Target, an anti-sigma factor antagonist from Actinomycetes: MSPLQITVRNAASGPVLGIIGELDHTTAPQLRDLLATLTLQPGQRLVLDLGRMQFCDSSGITALIVARNHALAAQADITLAAVPAHTLRVLHIVGLDQVFRLNPDSQAATQP

Starting binder, a nanobody (VHH): EVQLVESGGGLVQAGGSLRLSCVASGITDMSGVHAWYRQPPGNERDWVATIMGGDKFYADSVKGRFTVSRDNAKNTLYLQMNSLEPEDTATYYCWDANNKIWGQGTLVTVSS

The site lay on a largely helical face of the target. One stretch comprised S58, I61, T62, I65, V66, R68 and N69, and another V90, H92, I93, V94, L96, Q98 and V99, with G95 in a loop. Residues were numbered sequentially along each chain, not by an antibody scheme.

All structures and binding outcomes here were computed, and none came from an assay. Each mutant was made from, and compared with, the current lead, initially the starting nanobody, which could not be placed on the target with confidence.

## Mutant 1

Applied to the starting nanobody, F57->M in CDR2 was predicted to disfavor binding. The swap traded an aromatic ring for a flexible chain, but neither version had a reliable pose, so no contact could explain the decline. It was dropped.

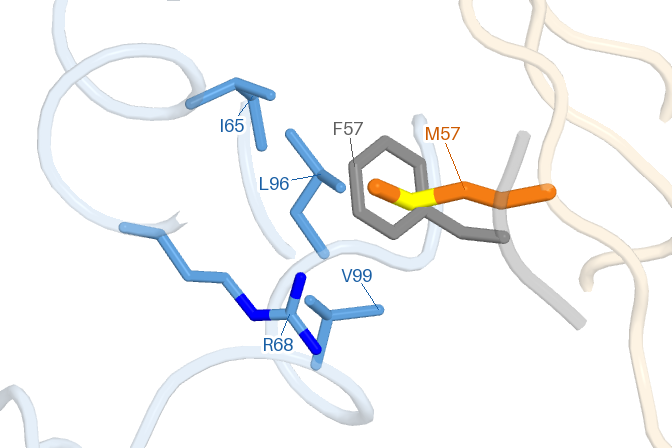
F57->M near target I65, R68, L96 and V99, with the old side chain in gray, the new one in orange and target residues in blue. Here and below, any dashes link polar atoms that lie close in one sampled model; only those that persist from model to model count as bonds in the text.

## Mutant 2

When T50->W was introduced into CDR2, predicted binding declined. A small hydroxyl-bearing side chain gave way to a bulky ring system, but with the pose uncertain before and after, the cause remained open. T50 stayed.

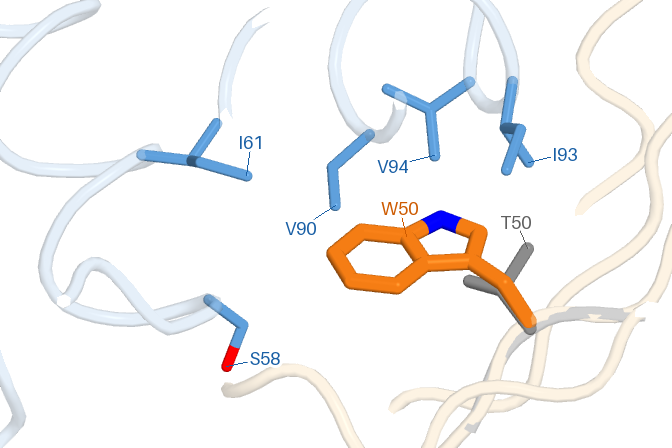
T50->W near target S58, I61, V90, I93 and V94, with the old binder laid onto the new pose.

## Mutant 3

F57->A seemed to diminish predicted affinity and was discarded. Again there were no dependable contacts to compare, although the losses with both methionine and alanine suggested that the ring at binder position 57 was useful.

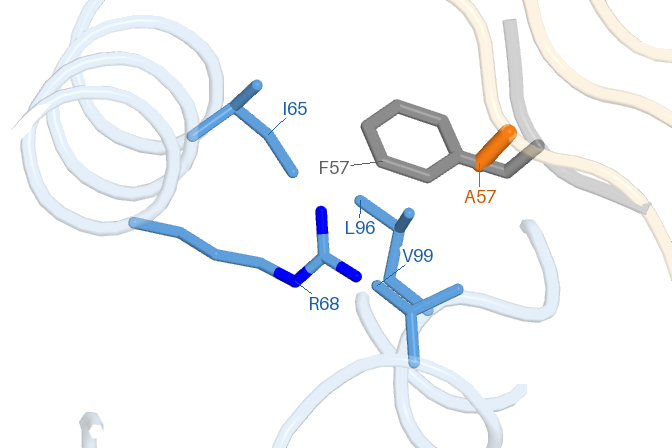
F57->A beside target I65, R68, L96 and V99.

## Mutant 4

Predicted affinity after M30->F in CDR1 was about unchanged. Exchanging one hydrophobic side chain for another left the placement unresolved, and the starting nanobody remained the current lead.

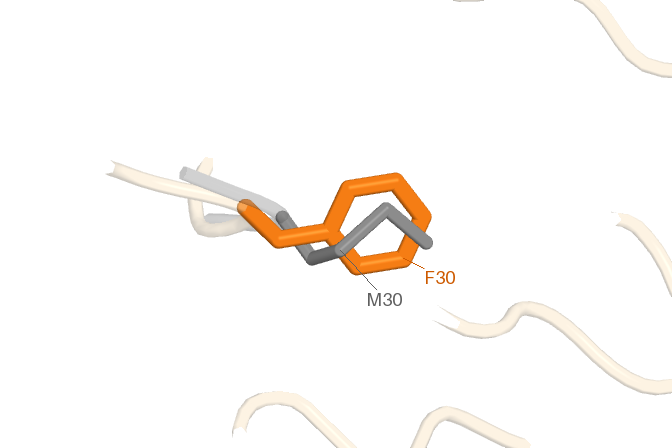
M30->F, with no target residue close enough to be drawn.

## Mutant 5

Applied to the current lead, A97->N in CDR3 favored binding in the prediction. A well-defined pose emerged, in which the new asparagine hydrogen-bonded to target S58 and rested against target V94. A compact amide plausibly suited this border between polar and hydrophobic surface, where alanine's methyl group could offer no hydrogen bond. The swap was carried forward.

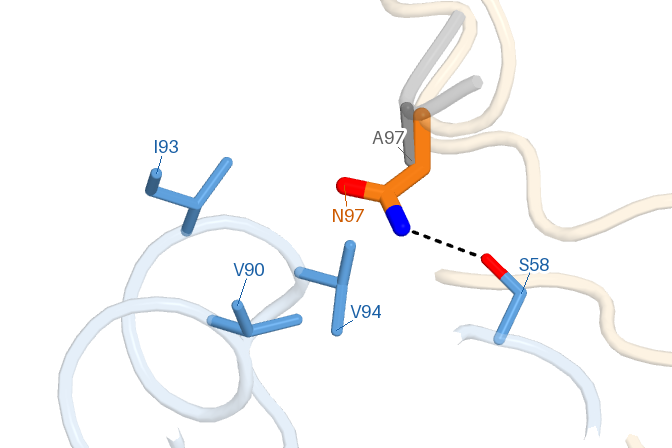
A97->N among target S58, V90, I93 and V94.

## Mutant 6

When T50->V + M52->Y + N97->Y was introduced, predicted binding fell sharply. In the current lead, T50 had hydrogen-bonded to the backbone of target V94, M52 had lain against target I61, T62 and I65, and N97 had engaged target S58 and V94. The mutant no longer had a credible pose. Valine lacked threonine's hydroxyl and either tyrosine might have crowded the interface, but the effects could not be separated. All three swaps were dropped.

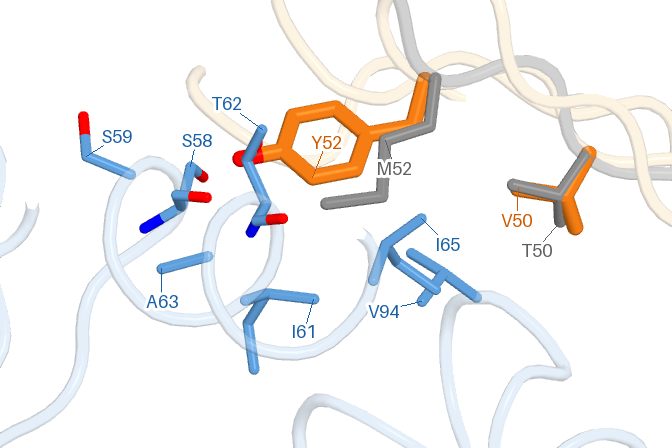
M52->Y and T50->V laid onto the earlier design's pose, near target S58, I61, T62, I65 and V94.

## Mutant 7

N97->R seemed to diminish predicted affinity greatly. Asparagine's contacts with target S58 and V94 gave way to an uncertain placement of the whole binder. Arginine can also form hydrogen bonds, so its length or positive charge was the likelier problem in a spot that suited a short, neutral amide. N97 was retained.

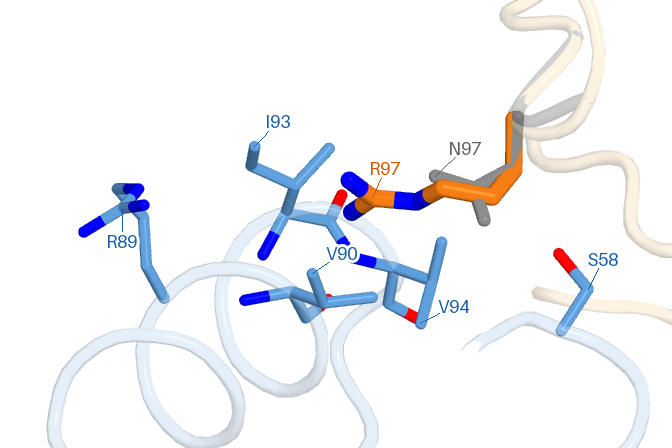
N97->R laid onto the earlier design's pose, near target S58, R89, V90, I93 and V94.

## Mutant 8

Predicted affinity after V33->I in CDR1 was improved. Valine had touched only target V94, whereas isoleucine also reached target S58 and I61. The extra carbon probably filled space between the two stretches of the site while preserving valine's branching next to the backbone. This mutant became the current lead.

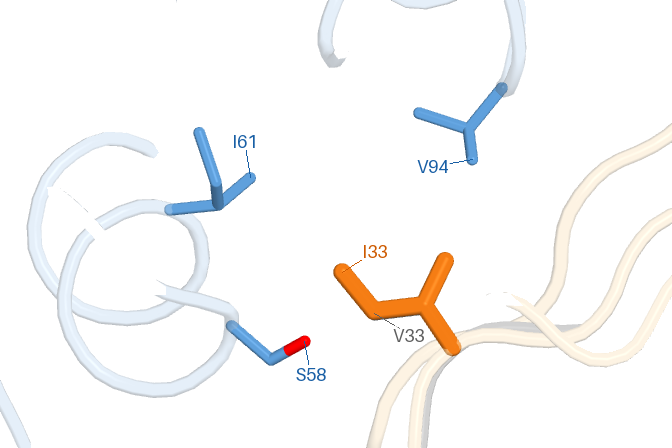
V33->I with target S58, I61 and V94.

## Mutant 9

Applied to the current lead, G53->E in CDR2 was predicted to favor binding. Glycine had made no consistent contact, and glutamate only grazed target T62. The model also gained the hydrogen bond from binder N97 to target S58, first seen in mutant 5. So faint a direct contact hardly explained the benefit, which might instead have reflected a steadier loop. E53 was carried forward.

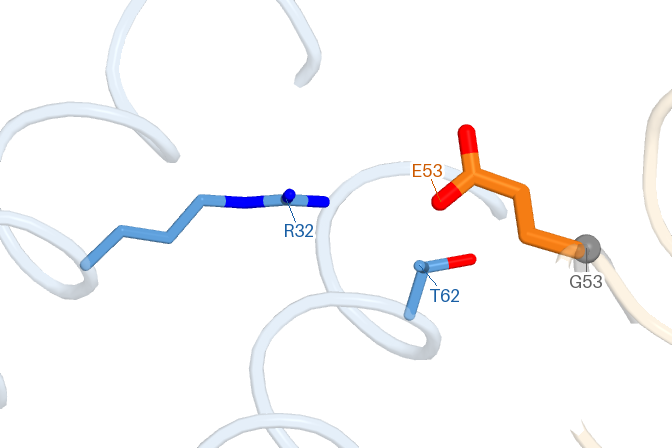
G53->E near target R32 and T62.

## Mutant 10

When M30->F + M52->I + D55->F was introduced, predicted binding improved. Binder position 30 had no lasting target contact with either side chain. In CDR2, M52 had by then been touching target T62 and I65, and isoleucine added I61. D55 had rested on target I65 and hydrogen-bonded to N69, while phenylalanine gave up that bond and spread across T62, I65 and V66.

Elsewhere, binder E53 settled against target T62, binder I33 lost target I61, and binder N97 and N98 lost their hydrogen bonds to target S58. Broader hydrophobic coverage of the helix apparently outweighed these losses, though no single swap could be credited. All three entered the current lead.

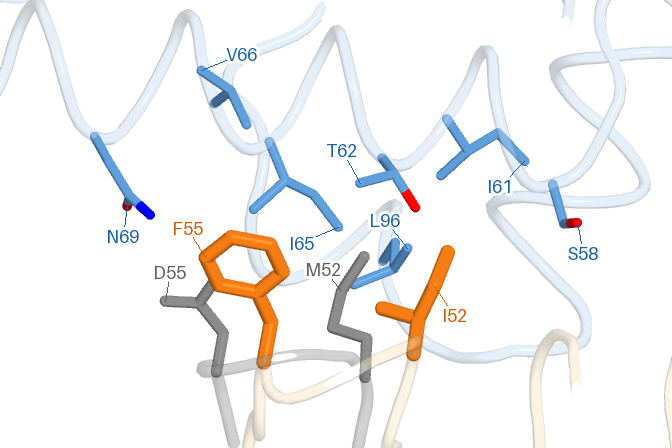
M52->I and D55->F beside target S58, I61, T62, I65, V66, N69 and L96.

## Mutant 11

T50->W, now tested in a well-placed binder, seemed to diminish predicted affinity severely. Threonine had hydrogen-bonded to the backbone of target V94, and with tryptophan the pose became unreliable. The large ring probably could not fit so close to the target's main chain, a reading consistent with the decline in mutant 2. The swap was rejected.

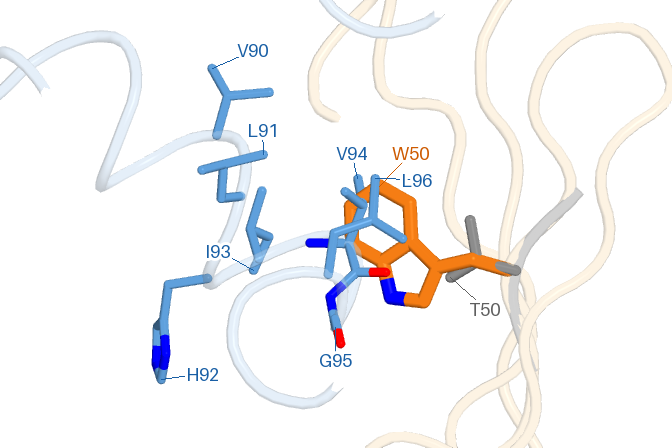
T50->W laid onto the earlier design's pose, near target V90 through L96.

## Mutant 12

Predicted affinity after F55->L was much reduced. Phenylalanine had covered target T62, I65 and V66, but leucine kept only I65. Hydrophobicity alone thus appeared insufficient, and the broad ring was probably needed to span this part of the helix. F55 stayed.

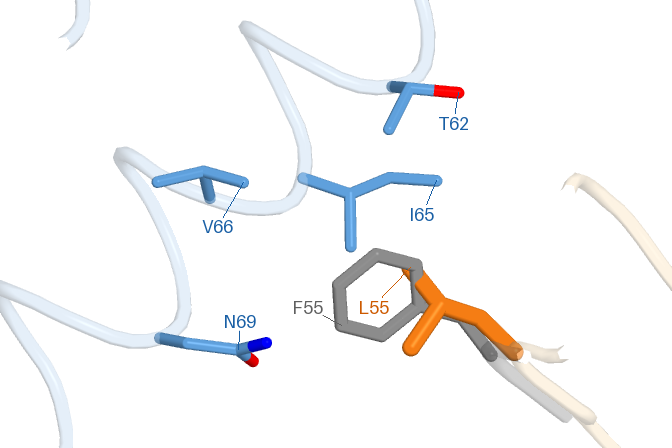
F55->L beside target T62, I65, V66 and N69.

## Mutant 13

Applied to the current lead, F57->L disfavored binding in the model. Phenylalanine had bridged target I65, L96 and V99. Leucine held the latter two but lost I65, as did binder I52. The ring appeared to tie the two stretches of the site together, which would also fit the earlier declines with methionine and alanine. The current lead was kept.

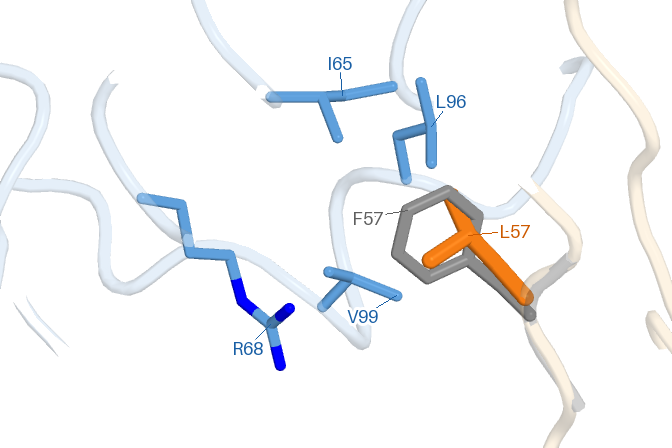
F57->L with target I65, R68, L96 and V99.

## Mutant 14

When F57->M + W95->Y + K100->Q was introduced, predicted binding declined. Methionine, like leucine, kept target L96 and V99 but missed I65. In CDR3, W95 had touched target I93, and tyrosine touched both I93 and V94. K100 had only brushed target V90, and glutamine made no persistent contact. The lost ring at position 57 was a plausible cause, given mutants 1 and 13, but the CDR3 swaps were never tested alone. None was adopted.

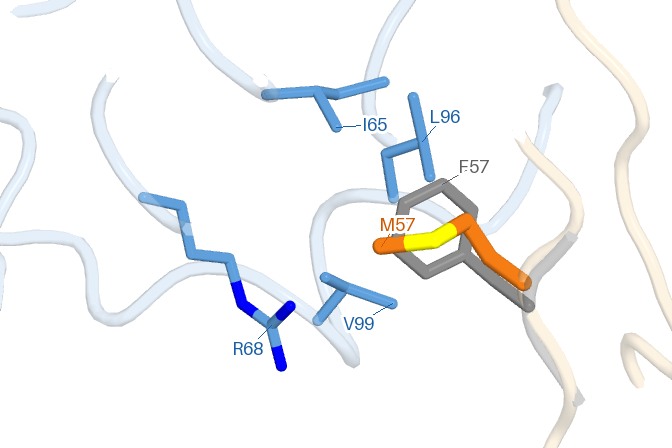
F57->M, one of this mutant's swaps, near target I65, R68, L96 and V99.

## Mutant 15

I33->L seemed to diminish predicted affinity. Isoleucine had contacted target S58 and V94, whereas leucine kept only V94, and binder N97 lost its own contact with that residue. Because the two side chains are isomers, shape was the likely difference: branching next to the backbone and reach beyond that of valine both seemed to help. I33 was retained.

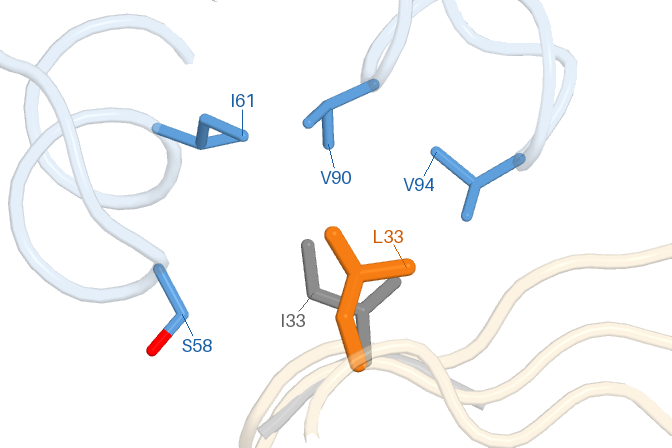
I33->L among target S58, I61, V90 and V94.

## Mutant 16

Predicted affinity after F55->D + F57->L + N97->R was greatly reduced. The two phenylalanines had together covered target T62, I65, V66, L96 and V99, and N97 had leaned on target V94. The mutant could not be positioned reliably. F57->L and N97->R had each been unfavorable alone, and aspartate put a charge back beside a largely hydrophobic patch, so all three might have contributed. The current lead was unchanged.

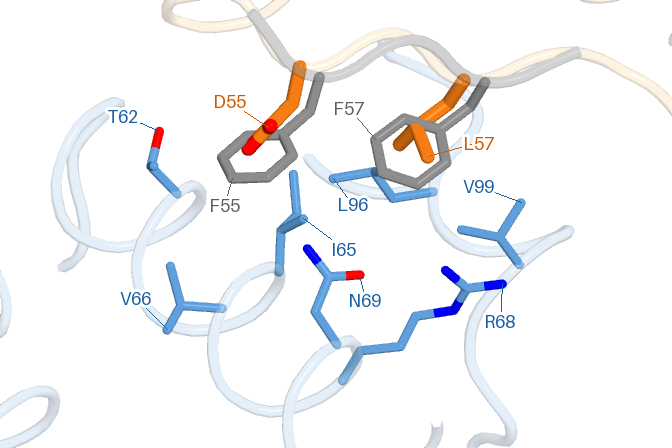
F57->L and F55->D near target T62, I65, V66, R68, N69, L96 and V99.

## Final design and site preferences

The best design overall was mutant 10: EVQLVESGGGLVQAGGSLRLSCVASGITDFSGIHAWYRQPPGNERDWVATIIEGFKFYADSVKGRFTVSRDNAKNTLYLQMNSLEPEDTATYYCWDNNNKIWGQGTLVTVSS

It differed from the start by M30->F + V33->I + M52->I + G53->E + D55->F + A97->N. It was predicted to bind far better, and its modelled interface was confident.

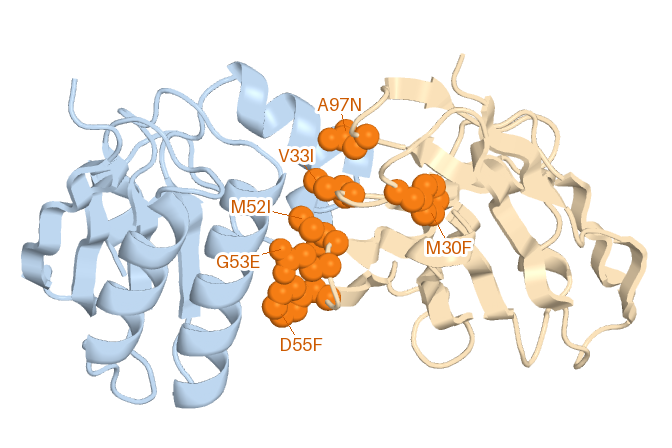
The final complex, with the target in pale blue, the binder in pale orange and side chains that differ from the start as orange spheres.

The predictions favored hydrophobic coverage of the target helix around I65, supplied by CDR2. Binder F55 spanned target T62, I65 and V66, and binder F57 linked I65 to L96 and V99, with phenylalanine preferred to leucine at both positions. Binder I52 added contact with target I61, T62 and I65, although its benefit was not isolated. Glutamate was favored over glycine at binder position 53, beside target T62, while F30 had no evident role.

Around target I93 and V94, the predictions favored closely fitted side chains: isoleucine at binder position 33, a small hydrogen-bonding threonine at 50 and a compact asparagine at 97. Aromatic residues completed this part of the interface. In the framework, which was not varied, binder Y37 hydrogen-bonded to the backbone of target H92 and I93, and binder W47 bonded to the backbone of V94 while contacting V94, G95 and Q98. Binder Y37, W95 and W102 all lay against target I93.

The changes to avoid, according to the predictions, were a bulky ring at binder position 50, a long, charged arginine at 97, leucine in place of isoleucine at 33, and loss of the aromatic ring at 55 or 57.